User: The target is a DUF7344 domain-containing protein from Halobacteria.

Target sequence: MLDSSTLFDLLGERNRRRLLLLLCEEESVTVPDGLRTRGATAREDSGALGANPEDERGSDQLTLRLRHCHLPKLEEEGLVRWDREAGTVTRGPRFASVEPALELIAANPEKFPGDLL

Starting minibinder: NELVEIMMEKLRAALEAGNDDAFEFMYDLLEVKIDVAEGKGEITEEEYREIEAEAEELYEEYRRRRSQ

The predicted pose of the binder on its target:
Amino acid sequence: MLDSSTLFDLLGERNRRRLLLLLCEEESVTVPDGLRTRGATAREDSGALGANPEDERGSDQLTLRLRHCHLPKLEEEGLVRWDREAGTVTRGPRFASVEPALELIAANPEKFPGDLL
Amino acid sequence: NELVEIMMEKLRAALEAGNDDAFEFMYDLLEVKIDVAEGKGEITEEEYREIEAEAEELYEEYRRRRSQ
């Protein structure tokens, strides 16, 4: 079973957090495009990847972090399955073990993460 | 829209409490929920824009408080 400290570490990074939350609602998520945030909050955290019409392949930062850090980390914990060829991510075999915890945090945000660390 | 209202209240409460981690989590959760709801037709594009605009105002205020 995934312990709480590992889960909170995984949730500490915005792209991992968003991916897990999306997978609660959708059967699959296209990466990186499906992780693009909308509105004013997109500038620092996700870069200008989706907002750069001149060079959609020129901004590698989000893609590099996803491919080399975030997706391998989630895959290692069994939370996601990543089809590298299709660029899609689906729920992994251990996803069901964290879904109730995500729902609990959503219902009781005042306890996150202060009660645990 | 009841769920969205509850989520907005929790987001505001996290802002007022100064709980940065709860705010960031609730903000991303709200964004995911309204994106999915709009895509399914459960809220209108107009409702989506209204909720998004309110959430963005809260995020800008959160950013201002954090930088002070």
């Amino acid at each position: 079973m995934l312990d709480s400290s590992t889960l909170f570490d995984l949730l500490g990074e915005r792209n991992r957090r968003r991916l897990l939350l999306l997978l609660c609602e959708e059967e699959s998520v296209t990466v990186p495009d499906g992780l693009r945030t909308r509105g004013a909050t997109a500038r620092e955290d996700s870069g200008a990847l989706g907002a750069n019409p001149e060079d959609e392949r020129g901004s590698d930062q989000l893609t590099l972090r996803l491919r080399h850090c975030h997706l391998p980390k989630l895959e290692e914990e069994g939370l996601v399955r990543w089809d590298r060829e299709a660029g899609t991510v689906t729920r992994g075999p251990r996803f069901a073990s964290v879904e109730p915890a995500l729902e609990l945090i959503a219902a009781n945000p005042e306890k996150f993460p202060g009660d645990l660390l | 829209n009841e769920l969205v209202e509850i989520m907005m209240e929790k987001l505001r409460a996290a802002l007022e409490a100064g709980n940065d981690d709860a705010f960031e989590f609730m903000y991303d959760l709200l964004e995911v929920k309204i994106d999915v709801a709009e895509g399914k037709g459960e809220i209108t594009e107009e409702e989506y824009r209204e909720i998004e605009a309110e959430a963005e105002e809260l995020y800008e205020e959160y950013r201002r408080r954090r930088s002070q």

Expert: All structures and binding outcomes here are computed predictions, not laboratory measurements.

User: What do E31D and V36A do in the binder's helix 2?

Expert: E31 only grazes target R18, while V36 rests against target E25 and E26. The modelled interface improves, and this variant becomes the baseline. D31 forms a salt bridge with target R18 and a hydrogen bond with T37; A36 still touches target E25. Binder D28, E38 and K40 gain salt bridges to target R18, R38 and E25, respectively. Better charge pairing may explain the gain, though neither substitution is isolated.

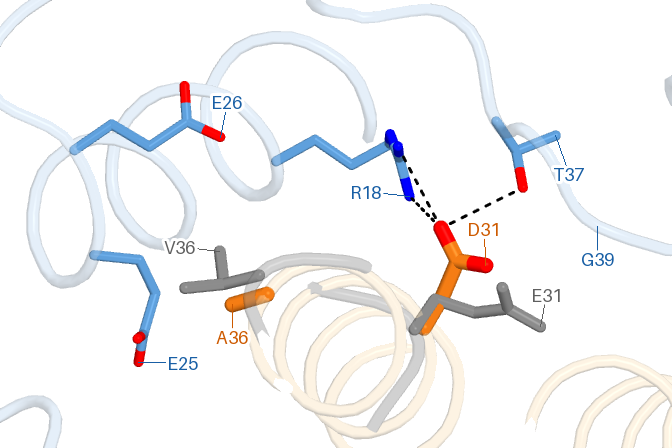
V36A and E31D are shown with old side chains gray, new ones orange, and target R18, E25, E26 and T37 blue. The close-ups each come from a single predicted structure, whose polar contacts are dashed; the text counts only contacts that most of the models share.

User: What about V32I with R49D?

Expert: V32 touches target L21 and L22; R49, in helix 3, has no consistent partner. Predicted affinity decreases sharply. No reliable binding arrangement emerges, so contacts cannot show which substitution is responsible.

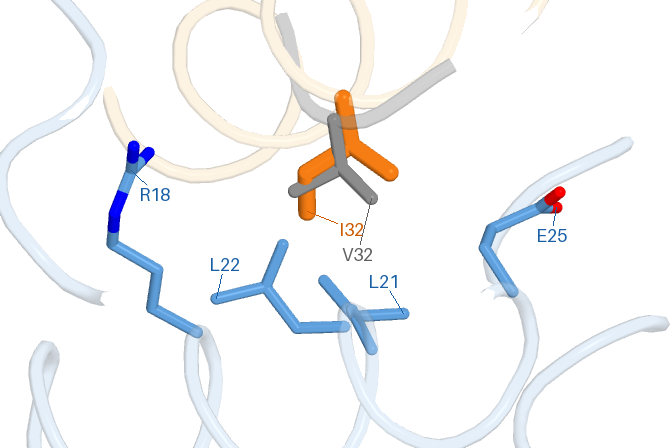
V32I appears beside target R18, L21, L22 and E25.

User: And K33H with E56H?

Expert: K33 in helix 2 forms a salt bridge with target E25, and E56 in helix 3 hydrogen-bonds to target T41. This variant is far less likely to bind, by the model, and its placement is uncertain. Histidine, shorter and mostly neutral, may replace lysine poorly beside an acid.

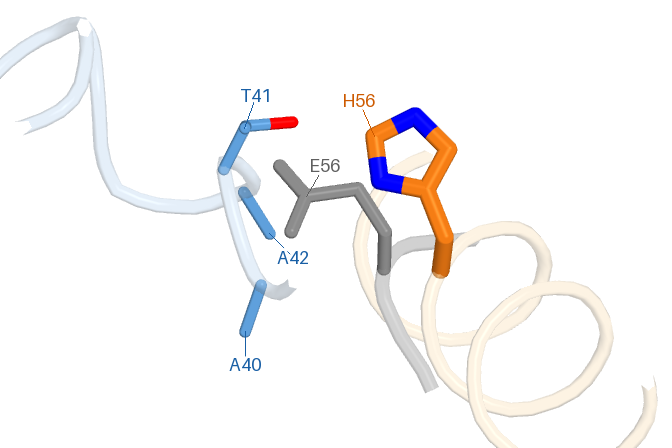
E56H is shown with target A40, T41 and A42.

User: How do A22Y and V32L fare?

Expert: In helix 2, A22 meets target P109, and V32 meets target L21 and L22. The modelled interface deteriorates greatly, leaving no dependable structure. Tyrosine may be too large for alanine's space, although leucine's different branching could also matter.

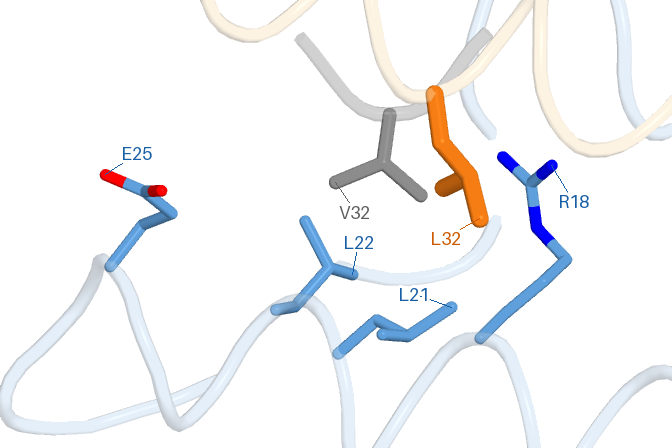
V32L is drawn with target R18, L21, L22 and E25.

User: What happens with E24Y and D31H?

Expert: Both acids sit in helix 2: E24 pairs with target R17, and D31 with target R18 and T37. The variant is predicted to bind much worse. Its position is unresolved, but removing negative charges beside arginines plausibly contributes.

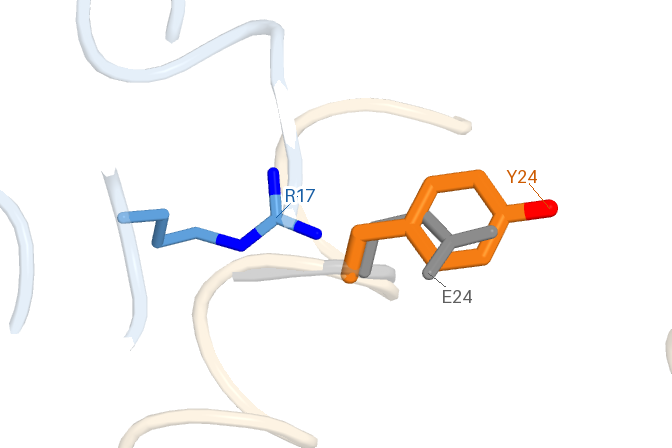
E24Y is overlaid on the baseline pose near target R17.

User: Suppose M26E, L29R, Y48Q and E56N come together?

Expert: M26 and L29 in helix 2 together cover target L21, A106 and P109. In helix 3, Y48 touches target R38 and E56 bonds to target T41. The result is far inferior by the score, with no trustworthy placement. Putting charges against a nonpolar patch is one likely cost.

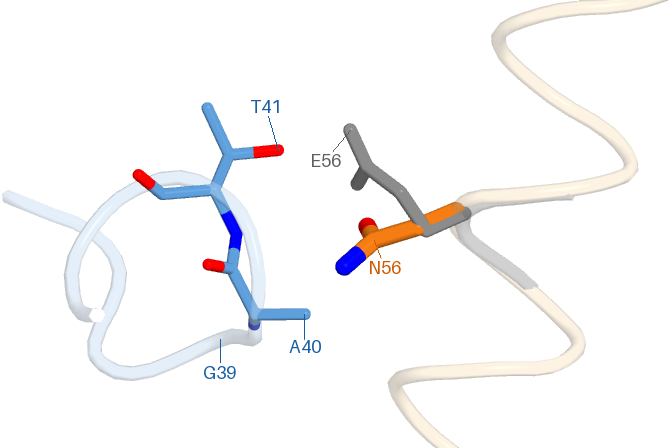
E56N is superimposed on the baseline pose beside target G39, A40 and T41.

User: What about K10Q and E56R?

Expert: K10 in helix 1 touches target A107 and P109, hydrogen-bonding to the A107 backbone; E56 bonds to target T41. Predicted affinity decreases steeply. Q10 retains only target P109, R56 lies against target A40, and binder D31 loses its bond to target T37. The missing hydrogen bonds may account for the decline.

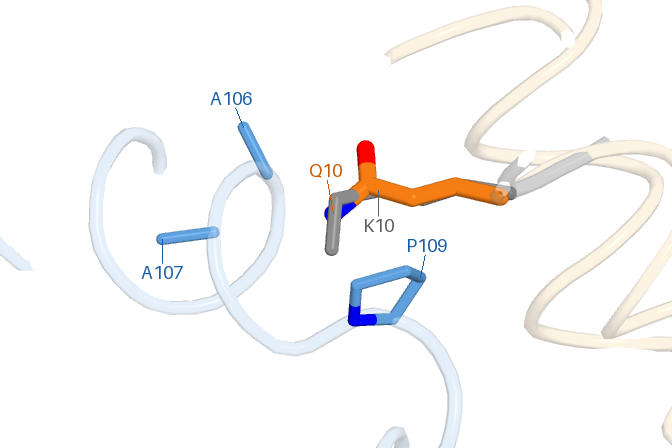
K10Q appears with target A106, A107 and P109.

User: And E24D, F25I, R49Y and E56R?

Expert: E24 pairs with target R17, and F25 in helix 2 nestles among target R17, L21, I105 and A106. R49 lacks a steady partner, while E56 bonds to target T41. The modelled interface deteriorates severely. D24 hardly reaches target R17, I25 touches only target R17 and F112, Y49 skims target R38, and R56 meets target A40. Binder K10 also loses packing against target A107. The smaller side chains at 24 and 25 may fall short of their partners.

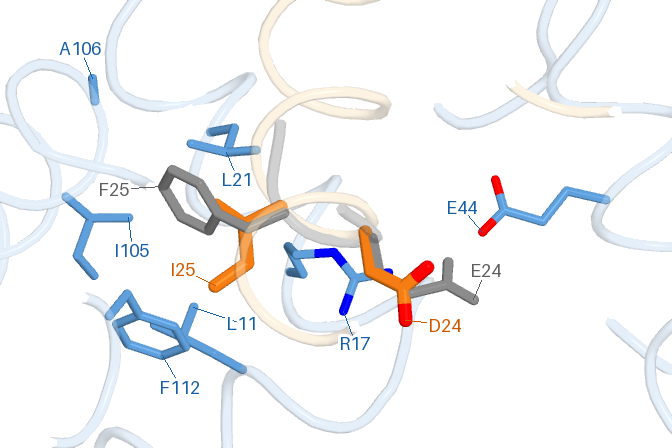
F25I and E24D are shown with target R17, L21, I105, A106 and F112.

User: What do M26D and D28S do?

Expert: M26 covers target A106 and P109, while D28 in helix 2 forms salt bridges with target R14, R17 and R18. By the model, binding becomes much less likely, and no clear arrangement appears. Aspartate probably suits the nonpolar patch poorly, and serine offers the arginines no charge.

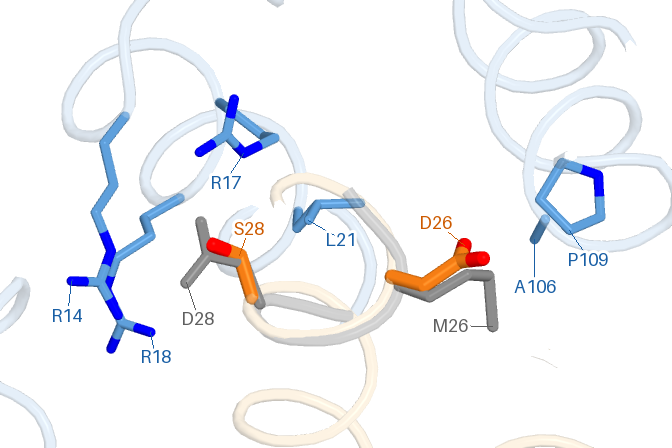
D28S and M26D are overlaid on the baseline pose with target R14, R17, R18, A106 and P109.

User: How about E24Y with A36Y?

Expert: E24 pairs with target R17, and A36 touches target E25. This variant is predicted to bind far worse and cannot be placed reliably. Lost charge pairing or crowding at binder position 36 could be responsible.

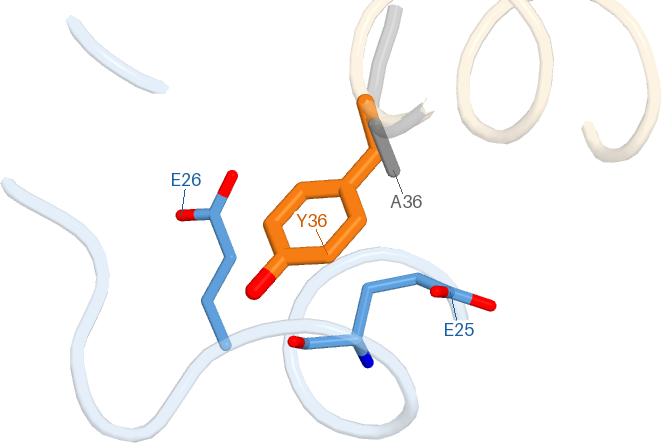
A36Y is set onto the baseline pose beside target E25 and E26.

User: What happens with L29Y and L30I?

Expert: L29 touches target L21 and A106; its helix 2 neighbour L30 has no stable target contact. Predicted affinity increases, and both substitutions join the baseline. Y29 keeps leucine's partners while touching and hydrogen-bonding to target E103, and I30 remains unengaged. Binder K33 gains a salt bridge to target E103 and D28 settles against target R17, though D21 loses target P113. Tyrosine plausibly helps by combining a nonpolar ring with a polar tip, but its effect is not isolated.

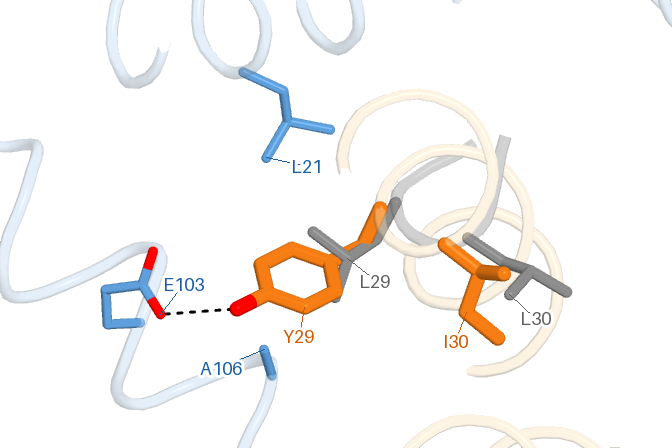
L29Y and L30I appear with target L21, E103 and A106.

User: And K10Y with D28E?

Expert: K10 contacts target A107 and P109, and D28 engages target R14, R17 and R18. By the score, this variant is greatly inferior, and its geometry is uncertain. Glutamate preserves the charge, so its extra length, or losing lysine's hydrogen bond, may be the problem.

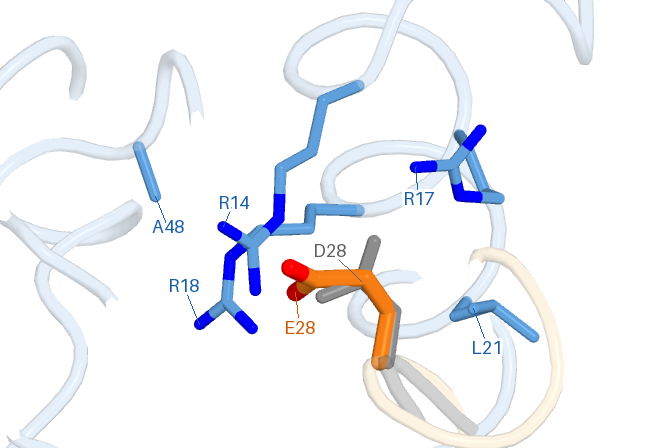
D28E is overlaid on the baseline pose among target R14, R17 and R18.

User: What about F25M and D28Q?

Expert: F25 lies against target R17, L21, L102, I105 and A106, while D28 pairs with the target's arginine cluster. Predicted affinity decreases substantially, with no convincing complex. Losing either the flat ring or the negative charge could explain it.

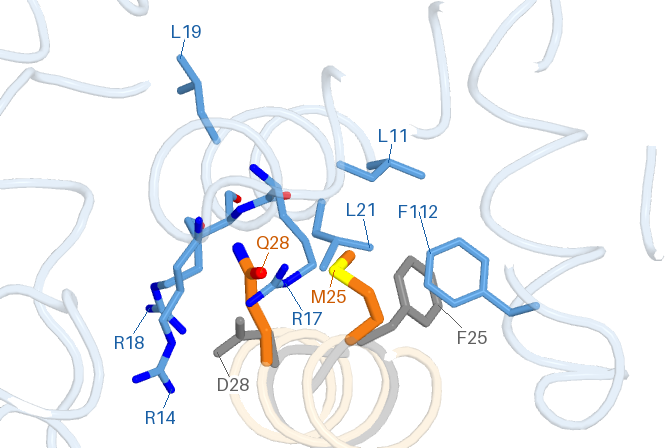
F25M and D28Q are superimposed on the baseline pose near target R14, R17, R18 and L21.

User: How do N19D and D28P fare?

Expert: N19, in a binder loop, hydrogen-bonds to the backbone of target F112; D28 holds the target's arginines. The modelled interface deteriorates markedly. The binder sits differently, with D19 just brushing target R14 and P28 making no lasting contact. Proline removes the charge and may also distort helix 2.

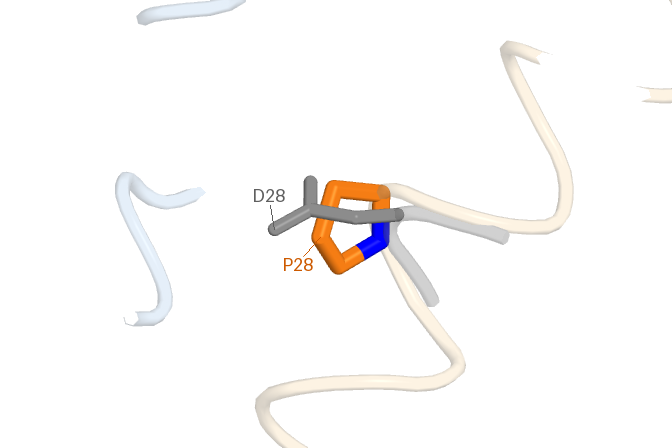
D28P is shown with the old binder laid onto the new pose and no target residue close enough to draw.

User: And E24L with V32H?

Expert: E24 pairs with target R17, and V32 rests on target L21 and L22. The model finds this variant far less likely to bind and gives no firm placement. Both substitutions seem mismatched, putting a nonpolar group beside arginine and a polar ring against leucines.

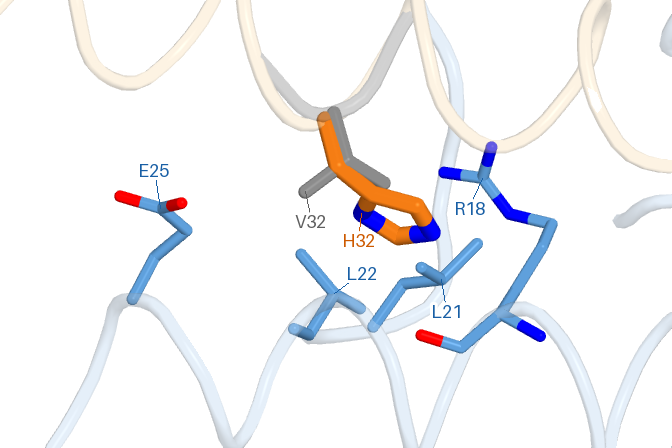
V32H is set onto the baseline pose with target R18, L21, L22 and E25.

User: What do K10R, D21F, D31K and V32I do together?

Expert: K10 contacts target A107 and P109, and D21, early in helix 2, touches target F112. D31 bonds with target R18 and T37, and V32 meets target L21 and L22. The variant is predicted to bind better and becomes the baseline.

F21 nestles among target F8, I105, F112, G114, L116 and L117, its backbone hydrogen-bonding to that of G114. R10 now bonds to the backbone of target A106, I32 adds target R18, and binder E24 gains target L117. Meanwhile K31 only grazes target R38, binder F25 loses target L21, and binder D28 loses its packing against target R17 and salt bridge to R18.

Filling the hydrophobic pocket probably outweighs these losses, though no substitution is isolated. V32I also appeared in the unfavourable pairing with R49D, but is evidently tolerated in this setting.

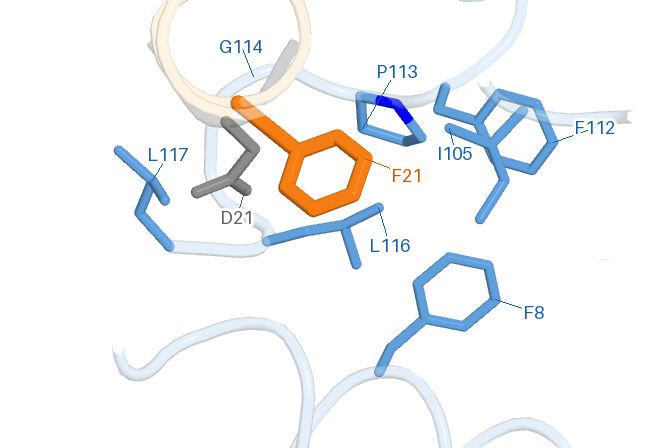
D21F is drawn among target F8, I105, F112, G114, L116 and L117.

User: What about R10L and F21L?

Expert: R10 bonds to target A106 and touches A107 and P109; F21 fills the target's pocket around F112. Predicted affinity decreases considerably. L10 keeps the packing but loses the hydrogen bond. The binder's L21 reaches only target F112, G114 and L117, and binder E24 loses target L117. A less filled pocket and the missing bond may both contribute.

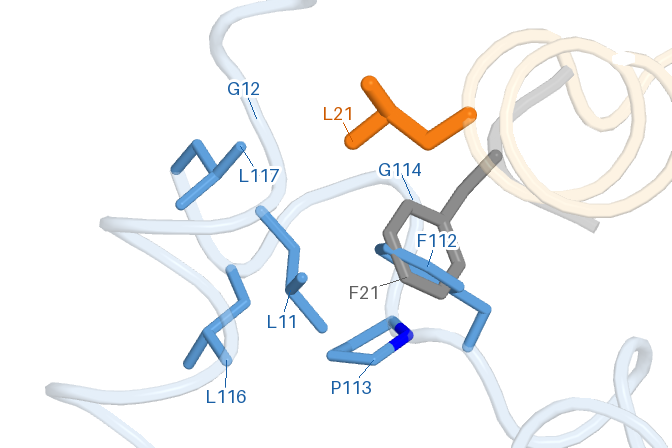
F21L appears beside target F112, G114, L116 and L117.

User: And F21V, F25H, Y48F and E56S?

Expert: F21 occupies that same pocket, and F25 contacts target R17, L102, I105 and A106. Y48 now has no steady partner, and E56 merely skims target R38, G39 and A40. The variant is far inferior by the score, without a dependable arrangement. Replacing the well-packed phenylalanines seems a likelier cause than the helix 3 substitutions.

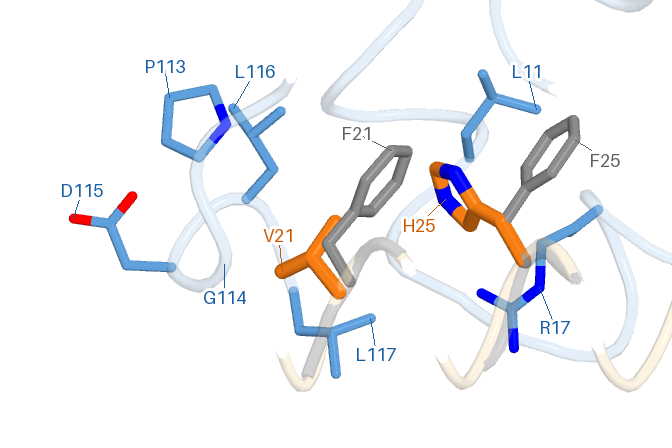
F25H and F21V are overlaid on the baseline pose with target L11, R17, G114, L116 and L117.

User: Which design is best overall?

Expert: The current baseline, which differs from the start by K10R, D21F, L29Y, L30I, E31K, V32I and V36A. It is predicted to bind far better than the starting design, with a confidently modelled interface.

Final sequence: NELVEIMMERLRAALEAGNDFAFEFMYDYIKIKIDAAEGKGEITEEEYREIEAEAEELYEEYRRRRSQ

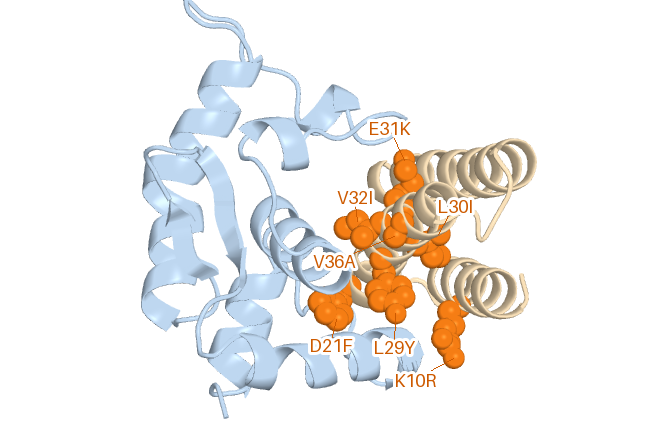
The whole final complex shows the target in pale blue and the binder in pale orange, with side chains that differ from the start as orange spheres.

User: What does this target want from a binder?

Expert: The predictions favor an interface carried by binder helix 2, though grouped substitutions leave individual contributions uncertain. Aromatic side chains suit positions 21, 25 and 29: F21 in the target's F112 pocket, F25 against target L102, I105 and A106, and Y29 reaching target E103. Small A22 and nonpolar M26 cover target P109, while valine or isoleucine at 32 meets target L21 and L22.

Around this core, they favor acidic E24 and D28 facing the target's arginines, K33 pairing with target E25 and E103, and hydrogen bonds to the target backbone from N19 and lysine or arginine at 10. An acid at binder position 31 appears dispensable. The predictions argue against shrinking the phenylalanines, replacing E24 or D28, placing charges on the nonpolar patch, adding bulky rings at 22 or 36, or putting proline within helix 2.